Reading a Designed Interface One Substitution at a Time

The target is a bacterial CobQ/CobB/MinD/ParA nucleotide binding domain-containing protein, and the chain shown may be only one domain of it. Proteins of this family typically bind nucleotides such as ATP. The binder is a minibinder of 64 residues. Every structure and every outcome here is computed, not measured in a laboratory, so whether any of these designs really binds is unknown.

Target sequence: MGYVIAIAGKGGTGKTTIAALILKVIKDKKLGSLLAVDADPNSNLGEALGQEAKETVGSIINEVAAHPDQIPAGMSKDRFIEYRLQTAIREGDGFDLLTMGRPEGPGCYCYVNNVLRNIVAKLIKEYDYVVIDNEAGLEHFSRRTTGCADTLVVISDYTKVGLRSAKRIKELVDELGVKVKNKLLIINRSSVFIDRQAVKNTGLNYIGEIPEDKSINKINQNGGSLLSLTDKATSLKMLRKIGDVIWQKN

Starting design: MSRWLRYRLRLLSAGPEDFSRAVRQAYERYRRSGDPGSREARRSFDAELLRVFAQYPETAERLL

Here is the predicted structure of the unmutated complex.
């Protein structure tokens, strides 16, 4: 069974940047086979990793719905969707990428929920590590596509508003009954002042902070891949210092 | 070997002999294409596999 790391956070906290950094550290350490899952339609983990998104889970489902005549005679729609979703996995250098995409219409993922759950469960078992970049509403947790994440990493800025949002994410996970062993907090783009009481009030296990990093800003300005960061990057240095609890099994 | 190909090649030994033979024949044509790994060669191989699935739908339902 692969080790599942779920990343969550409100928009604007740098959640996807931290997810990319975690993926880079796992890749560089050669900890095993690695799947990146982009489960936040408002961010672009693929771009952060230097991957061009061609097909998403959502676009494949929409294409099959729009063109049912493409389903071979005698083949169920569910099996055809499963076969097509195998083409949505992008092979990168030292990792694979699955992009969930934006659902077209409210019920798109609901209609195929059992198929998605089965495919994701199979994919998780194929990899040593799975890193999932979630939207703040945790829709894929509520659909049980990840089922049992081993570690949840909530990303927040240092503000009271940001930490209140981190607390709500923790509360949502608890209300959904999702089994999670470790519920961690990282404060991104920190300052010298952090409200320790607000951090404690999240109910998350605070493991440290990642400083603002000019090398990330330069890569983002130029449209490059965060995988090109060197070990001189202050963000990577700090993530390596605080991050062992994220990827260590036991 | 790419994940794309590895997923499909598991079908070579997964089903009854007639199904496996049809998959192998499609794979041999893919291998002998002028540019294996190309987008067009992959699309052609997938089209052949979908026809095999239509010929053996119960096997395809079980194995996929």
């Amino acid at each position: 069974m692969g080790y599942v790391i779920a990343i969550a956070g409100k928009g604007g906290t740098g959640k996807t940047t931290i997810a990319a950094l975690i993926l880079k550290v796992i890749k560089d350490k050669k900890l095993g086979s690695l799947l990146a899952v982009d489960a936040d339609p408002n961010s672009n983990l693929g771009e952060a990793l230097g991957q061009e998104a061609k097909e998403t889970v959502g676009s494949i489902i929409n294409e099959v719905a729009a063109h049912p005549d493409q389903i071979p005679a005698g083949m169920s729609k569910d099996r055809f969707i499963e076969y097509r979703l195998q083409t949505a996995i992008r092979e990168g250098d030292g990792f694979d990428l699955l992009t969930m995409g934006r659902p077209e219409g409210p019920g798109c993922y609901c209609y195929v929920n059992n198929v998605l759950r089965n495919i994701v469960a199979k994919l998780i078992k194929e990899y040593d590590y799975v890193v999932i970049d979630n939207e703040a509403g945790l829709e894929h947790f509520s659909r049980r596509t990840t089922g049992c994440a081993d570690t949840l990493v909530v990303i927040s800025d240092y503000t009271k508003v940001g930490l209140r949002s981190a607390k709500r994410i923790k509360e949502l996970v608890d209300e959904l009954g999702v089994k999670v062993k470790n519920k961690l907090l990282i404060i991104n783009r920190s300052s010298v002042f952090i409200d320790r009481q607000a951090v404690k009030n999240t109910g998350l296990n605070y493991i440290g902070e990642i400083p603002e990093d000019k090398s990330i800003n330069k890569i983002n300005q130029n449209g490059g891949s965060l995988l090109s960061l060197t070990d001189k990057a202050t963000s990577l240095k700090m993530l390596r210092k605080i991050g062992d609890v994220i990827w260590q099994k036991n | 070997m790419s994940r794309w190909l590895r997923y499909r090649l598991r079908l070579l030994s997964a089903g009854p002999e007639d199904f496996s033979r049809a998959v192998r024949q499609a794979y041999e044509r893919y291998r002998r294409s002028g540019d294996p790994g190309s987008r067009e060669a992959r699309r052609s191989f997938d089209a052949e596999l979908l026809r095999v699935f239509a010929q053996y739908p119960e096997t395809a339902e079980r194995l996929l």

The starting design sits on the target with helices 1, 3 and 4 and its C-terminal end. Its center is greasy: binder residues L50 and F53, both on helix 3, lie against a patch that includes the target's P72, M75, F80 and Y83. Target Y83, on a helix, is the hub, since binder Y7, R8, D46 and L64 reach it too. At one edge, helix 1 of the binder brings R3 to the target's Q86, I89, E91, E126 and Y127, while the backbone of W4 hydrogen-bonds to E91. At the other edge, binder P57 touches target G74, and E61 bonds to S76 and, through its backbone, to R79. One awkward spot is binder R39, which sits near target K54, positive beside positive.

From here, each mutant is built on the working design, meaning the best design so far, and is compared with it. A mutant that is predicted to do better becomes the new working design. Before reading each outcome, try to guess it from the residue's surroundings.

The first mutant carries Y7E on helix 1. With this substitution, the binder likely ranks far below the working design, which therefore stays unchanged. Y7 lies against the target's Y83 and Q86. With E7 the model settles on no trustworthy placement, so no new contacts can be read. A likely reason is that a charged side chain is a poor replacement for an aromatic ring resting against another ring.

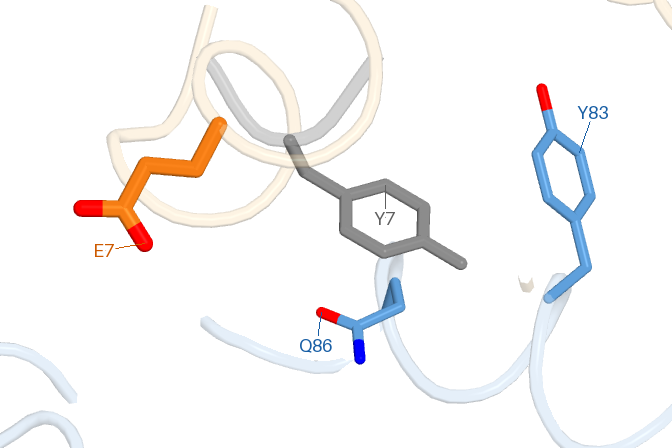
Y7E, with the old side chain in gray, the new one in orange and target residues Y83 and Q86 in blue, the mutant being laid onto the earlier design's pose. Only one of the repeated predictions is pictured each time, with dashes for its possible hydrogen bonds; the description keeps to bonds found in a majority of the models.

The next substitution is F53Y, on helix 3. Computed for F53Y: much weaker binding to the target, and the working design is kept. F53 nestles against the target's M75 and Y83, and Y53 has no reliable modelled position. Tyrosine keeps the ring but adds a polar hydroxyl, which may be unwelcome in so greasy a place.

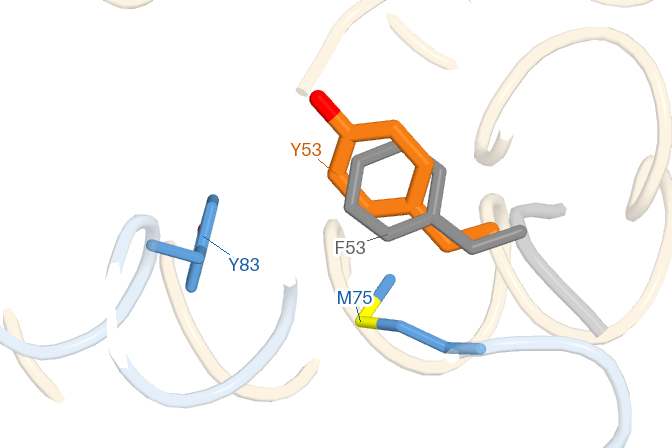
F53Y beside target residues M75 and Y83.

L49E also changes helix 3. Now, when it comes to L49E, predicted binding to the target gets much worse, so this mutant is set aside. L49 makes only marginal contact with target Y83, yet the model cannot place the E49 version with confidence. Swapping a greasy side chain for a charged one near an aromatic residue probably costs more than the slight contact suggests.

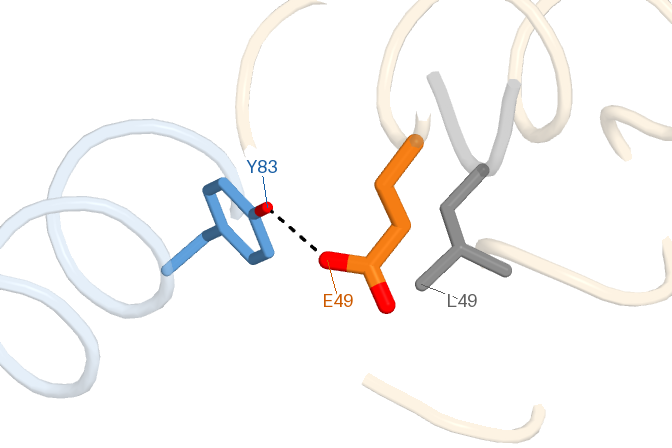
L49E beside target residue Y83.

Two substitutions now come together: R8H on helix 1 and L50I on helix 3. Summary for R8H with L50I: a predicted improvement, and this mutant becomes the working design. H8 keeps the hydrogen bond to target Y83 and also lies against it, while I50 touches the same P72, F80 and Y83 as L50 did. Elsewhere, binder R42 gains a salt bridge with target E91, and the side chain of R3 gains a hydrogen bond to the backbone of Q86. Against that, P57 loses G74, the backbone of E61 loses R79, and R39 now sits close to the target's R90, another positive charge. The aromatic ring of histidine may suit Y83, but the pair was tried only together, so neither substitution can be given the credit.

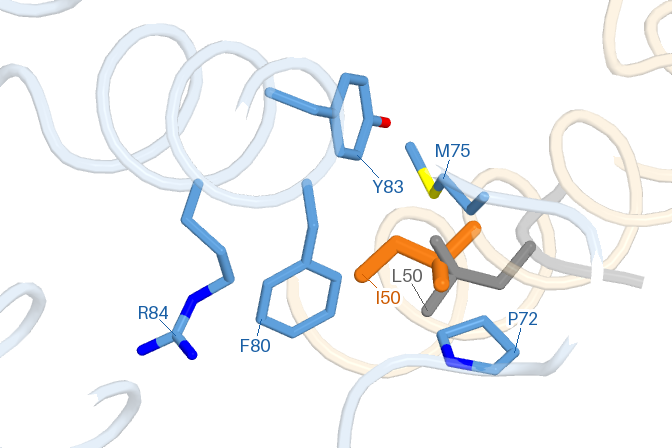
L50I, one of the paired substitutions, beside target residues P72, M75, F80, Y83 and R84.

F53L returns to helix 3, with a side chain that is greasy but not aromatic. What F53L produces, where the target is concerned, is much weaker predicted binding, and the working design does not change. L53 still touches the target's M75 and Y83, and the backbone of L64 even gains a hydrogen bond to K122. The list of contacts therefore does not explain the drop. Read with F53Y, it suggests that this position needs a ring, and one without a polar group.

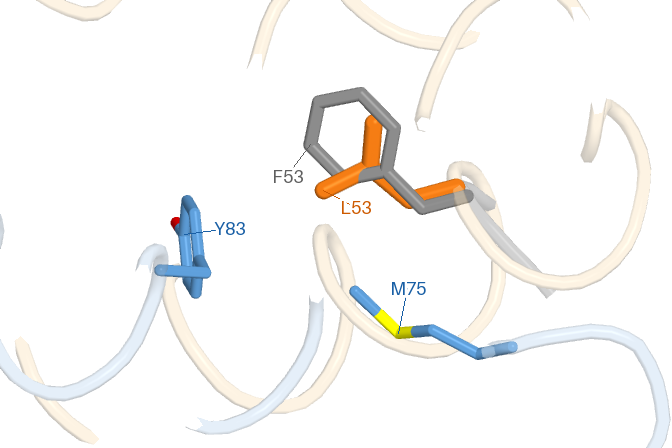
F53L beside target residues M75 and Y83.

D46E, again on helix 3, lengthens an acidic side chain without changing its charge. Standing against the working design, D46E is predicted to outperform it, and it is carried forward. D46 has a hydrogen bond to target Y83 and touches T87. E46 gives up that hydrogen bond but lies against both Y83 and T87. Nearby, binder R43 gains a salt bridge with target E55, though it also comes close to the positive R84. The extra length of glutamate may let it cover more of the surface while staying acidic.

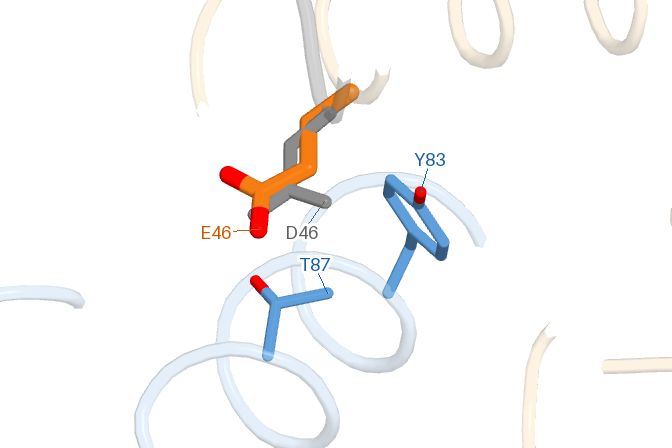
D46E beside target residues Y83 and T87.

R3H changes the edge of helix 1. With R3H, the binder likely ranks above the working design, and it takes that place. R3 is richly connected: its side chain bonds to Q86, both side chain and backbone, touches I89 and forms a salt bridge with E126, while its own backbone bonds to E91. H3 keeps a hydrogen bond to Q86, adds one to Y127 and still touches I89, but loses the salt bridge and the bond to E91. Binder R10 now makes a salt bridge with E126, and W4 comes to rest against T87. Perhaps the smaller histidine is enough here because R10 supplies the positive charge that E126 calls for.

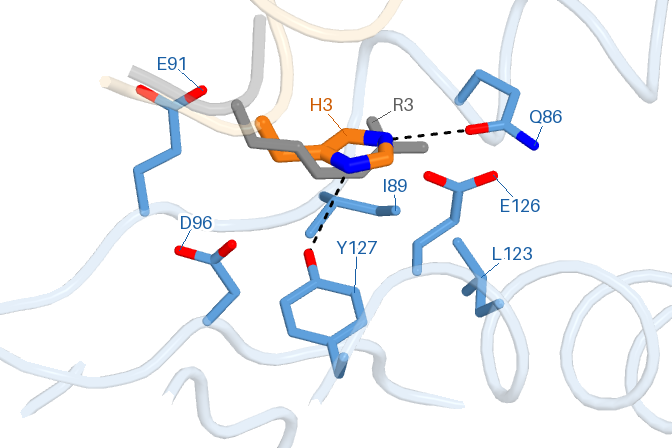
R3H beside target residues Q86, I89, E91, D96, L123, E126 and Y127.

W4F trims a large aromatic side chain to a smaller one on helix 1. Computed for W4F: weaker binding to the target, so W4 remains. F4 keeps both of the old contacts, lying against T87 and bonding through its backbone to E91. H3 and E46 even gain hydrogen bonds, to the backbone of Q86 and to T87. The contacts do not account for the loss, though the smaller ring may simply fill less space.

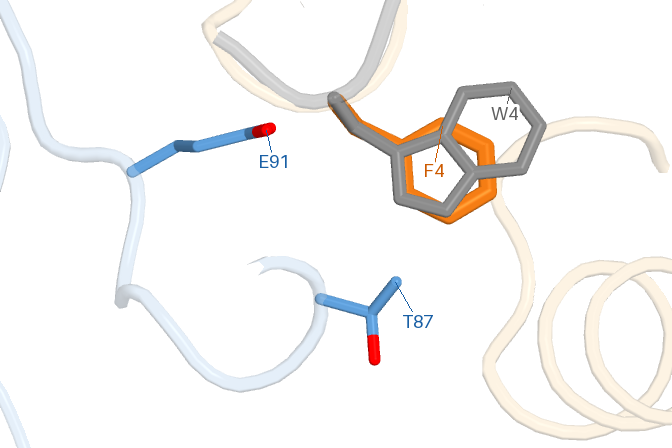
W4F beside target residues T87 and E91.

L49P puts a proline in the middle of helix 3. Now, when it comes to L49P, predicted binding to the target gets much worse, and L49 is retained. P49 still touches target Y83, and there are gains elsewhere: H3 bonds to the backbone of Q86, Y7 reaches T87, and R39 forms a salt bridge with E55. The likelier trouble is within the binder, since proline tends to disrupt a helix, and this helix carries much of the interface.

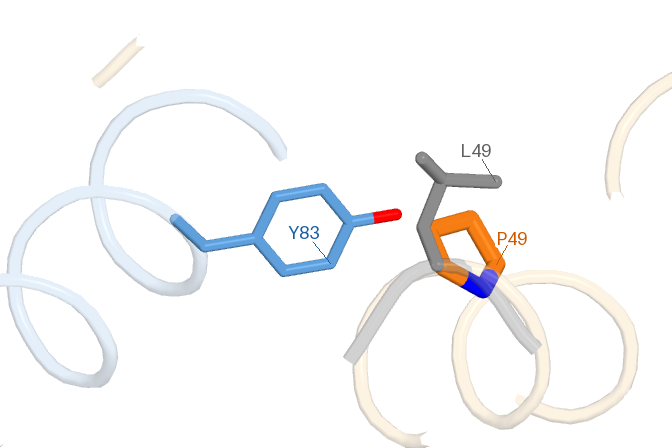
L49P beside target residue Y83.

A60D adds a negative charge to helix 4. Summary for A60D: a predicted setback, and the working design stands. Position 60 itself makes only a glancing contact with target R79, before and after. Around it, F53 gains contact with R79, but E61 loses its packing there and L64 loses touch with both R79 and Y83. A negative charge near an arginine might look promising, but alanine favors a helix more than aspartate does, which may matter more.

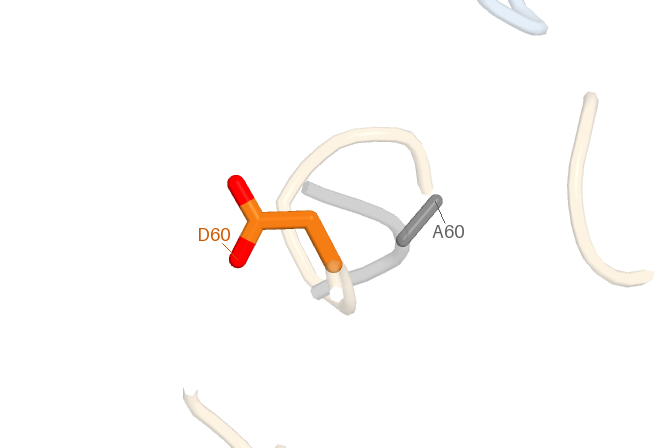
A60D on the binder, with no target residue close enough to be drawn.

R42F replaces a positive side chain on helix 3 with a greasy ring. What R42F produces, where the target is concerned, is much weaker predicted binding, so R42 stays. R42 holds a salt bridge with target E91. F42 cannot do so, and its complex is not modelled with any certainty. The loss of a positive charge opposite an acidic residue is a plausible cause.

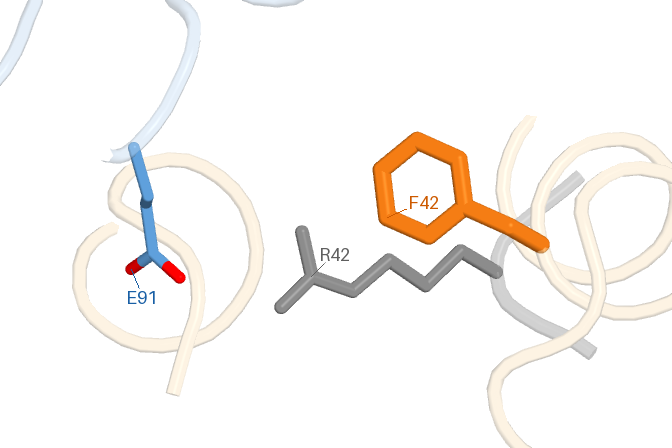
R42F beside target residue E91.

A60G revisits helix 4 with the smallest possible side chain. Standing against the working design, A60G is predicted to underperform it, and A60 is kept. The slight contact with target R79 is the same with either residue, and no other contact is seen to change, so the interface offers no explanation. Glycine, like aspartate, favors a helix less than alanine does, which would fit both results at this position.

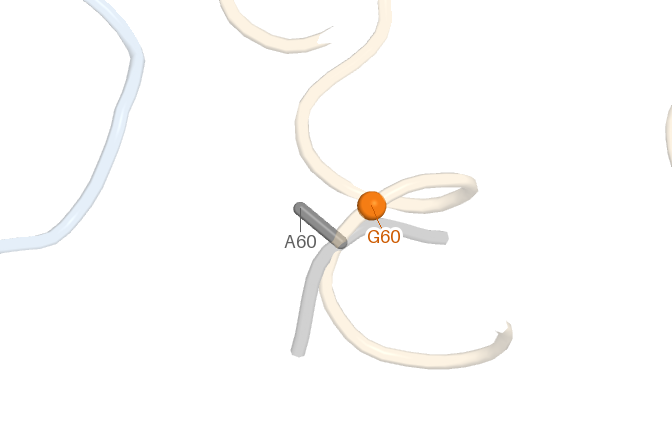
A60G on the binder, with no target residue close enough to be drawn.

H8Q on helix 1 and R43Q on helix 3 are made together. With H8Q and R43Q, the binder likely ranks far below the working design, which is left as it was. Q8 keeps the hydrogen bond to target Y83 and still lies against it. Q43, which is uncharged, loses the salt bridge with E55 and has no steady contact with the target, and E46 no longer touches T87. The lost charge at position 43 is the more visible change, but the two substitutions were not tested apart, so the blame cannot be assigned.

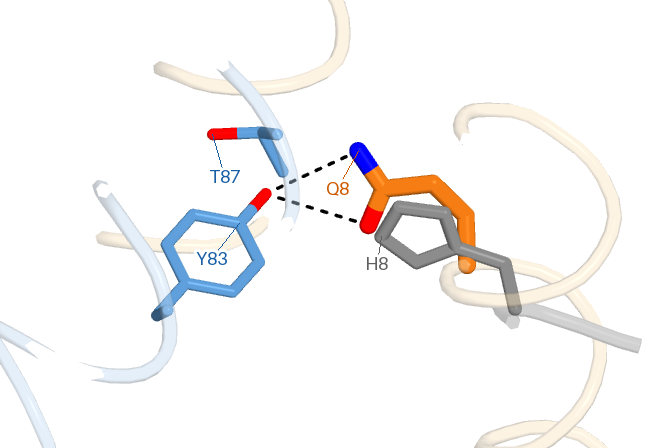
H8Q, one of the paired substitutions, beside target residues Y83 and T87.

W4A takes the side chain at position 4 down to almost nothing. Computed for W4A: much weaker binding to the target, and the tryptophan stays in place. W4 rests against T87 and bonds through its backbone to E91, whereas A4 leaves the model without a dependable pose. Together with the milder loss for W4F, this hints that size matters here, with the largest ring favored.

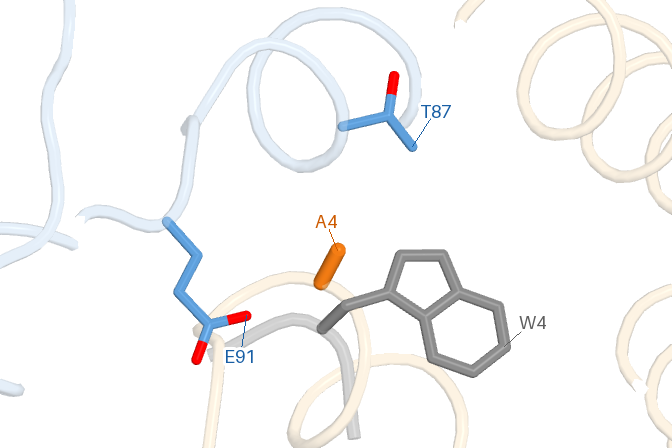
W4A beside target residues T87 and E91.

R6V alters helix 1 at the rim of the interface. Now, when it comes to R6V, predicted binding to the target gets worse, and R6 is kept. R6 only brushes the target's E126 and Y127, and V6 makes no lasting contact at all, although H3 gains a hydrogen bond to the backbone of Q86. Losing a positive charge close to acidic E126 may be what counts.

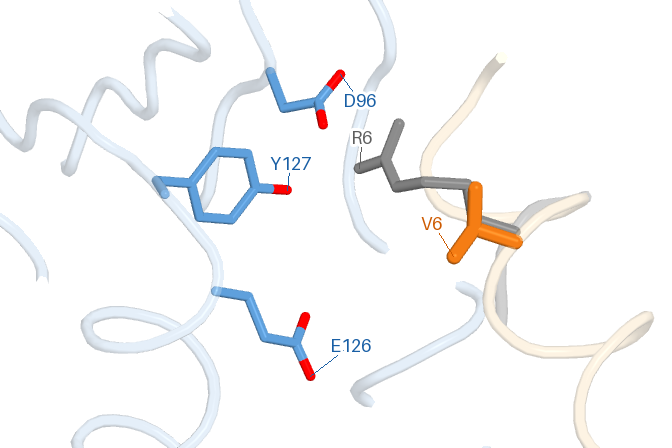
R6V beside target residues D96, E126 and Y127.

R6I and Y7D change two neighbors on helix 1 at once. Summary for R6I with Y7D: a large predicted setback, and neither is adopted. R6 has its light touch on E126 and Y127, and Y7 its packing against Y83 and Q86, but the mutant has no credible modelled placement. The result agrees with the earlier losses for R6V and Y7E, in which a positive charge and an aromatic ring were removed, yet the share due to each substitution is unknown.

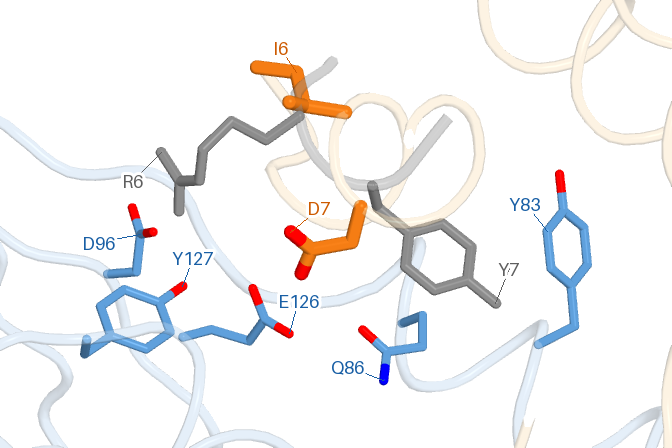
R6I and Y7D beside target residues Y83, Q86, D96, E126 and Y127, the mutant being laid onto the earlier design's pose.

R6W on helix 1 is paired with E46R on helix 3. What R6W and E46R produce, where the target is concerned, is much weaker predicted binding, and the working design is unchanged. W6 has no steady contact with the target. R46 gains a salt bridge with E55 and still touches Y83, but it leaves T87 and crowds the target's R84, like charge against like. H3 gains hydrogen bonds to Q86 and E91, while R10 loses its salt bridge with E126 and the backbone of L64 loses K122. The repulsion at R84 may contribute, though the pairing hides how much.

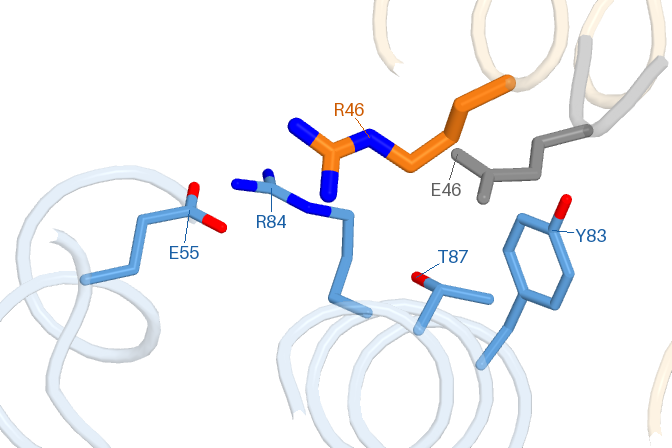
E46R, one of the paired substitutions, beside target residues E55, Y83, R84 and T87.

With all the mutants compared, the best design overall is the one that carries R3H, R8H, D46E and L50I. It is predicted to bind far better than the starting design, and its modelled interface is a confident one.

Final design: MSHWLRYHLRLLSAGPEDFSRAVRQAYERYRRSGDPGSREARRSFEAELIRVFAQYPETAERLL

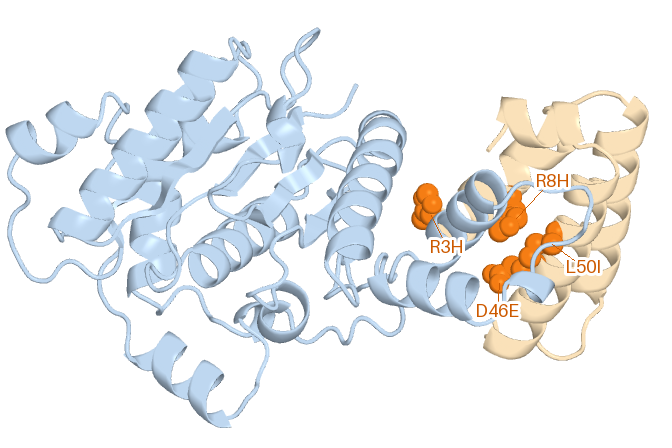
The whole final complex, with the target in pale blue, the binder in pale orange and the side chains that differ from the start as orange spheres.

What does this target want from a binder? Around target Y83, the predictions favor greasy and aromatic side chains: tyrosine at position 7, phenylalanine at 53, leucine at 49, and isoleucine at 50, which arrived together with H8. Charge at 7 or 49 is best avoided, as are a hydroxyl or the loss of the ring at 53 and a proline at 49. Position 4 favors tryptophan over anything smaller.

At the edges, charge should complement the target. The predictions favor arginine at 42, facing E91, and probably at 6, near E126. Arginine at 43, facing E55, also looks useful, though it was changed only alongside H8. An acidic residue suits position 46, with glutamate favored over aspartate, while arginine there is doubtful because R84 is close. Histidine is favored at 3, and it fits well at 8, where its own effect was never isolated. Alanine at 60 is worth keeping even though it hardly meets the target. Finally, several mutants kept or gained contacts and were still predicted to bind less well, so a count of contacts is no substitute for asking whether each side chain suits its place.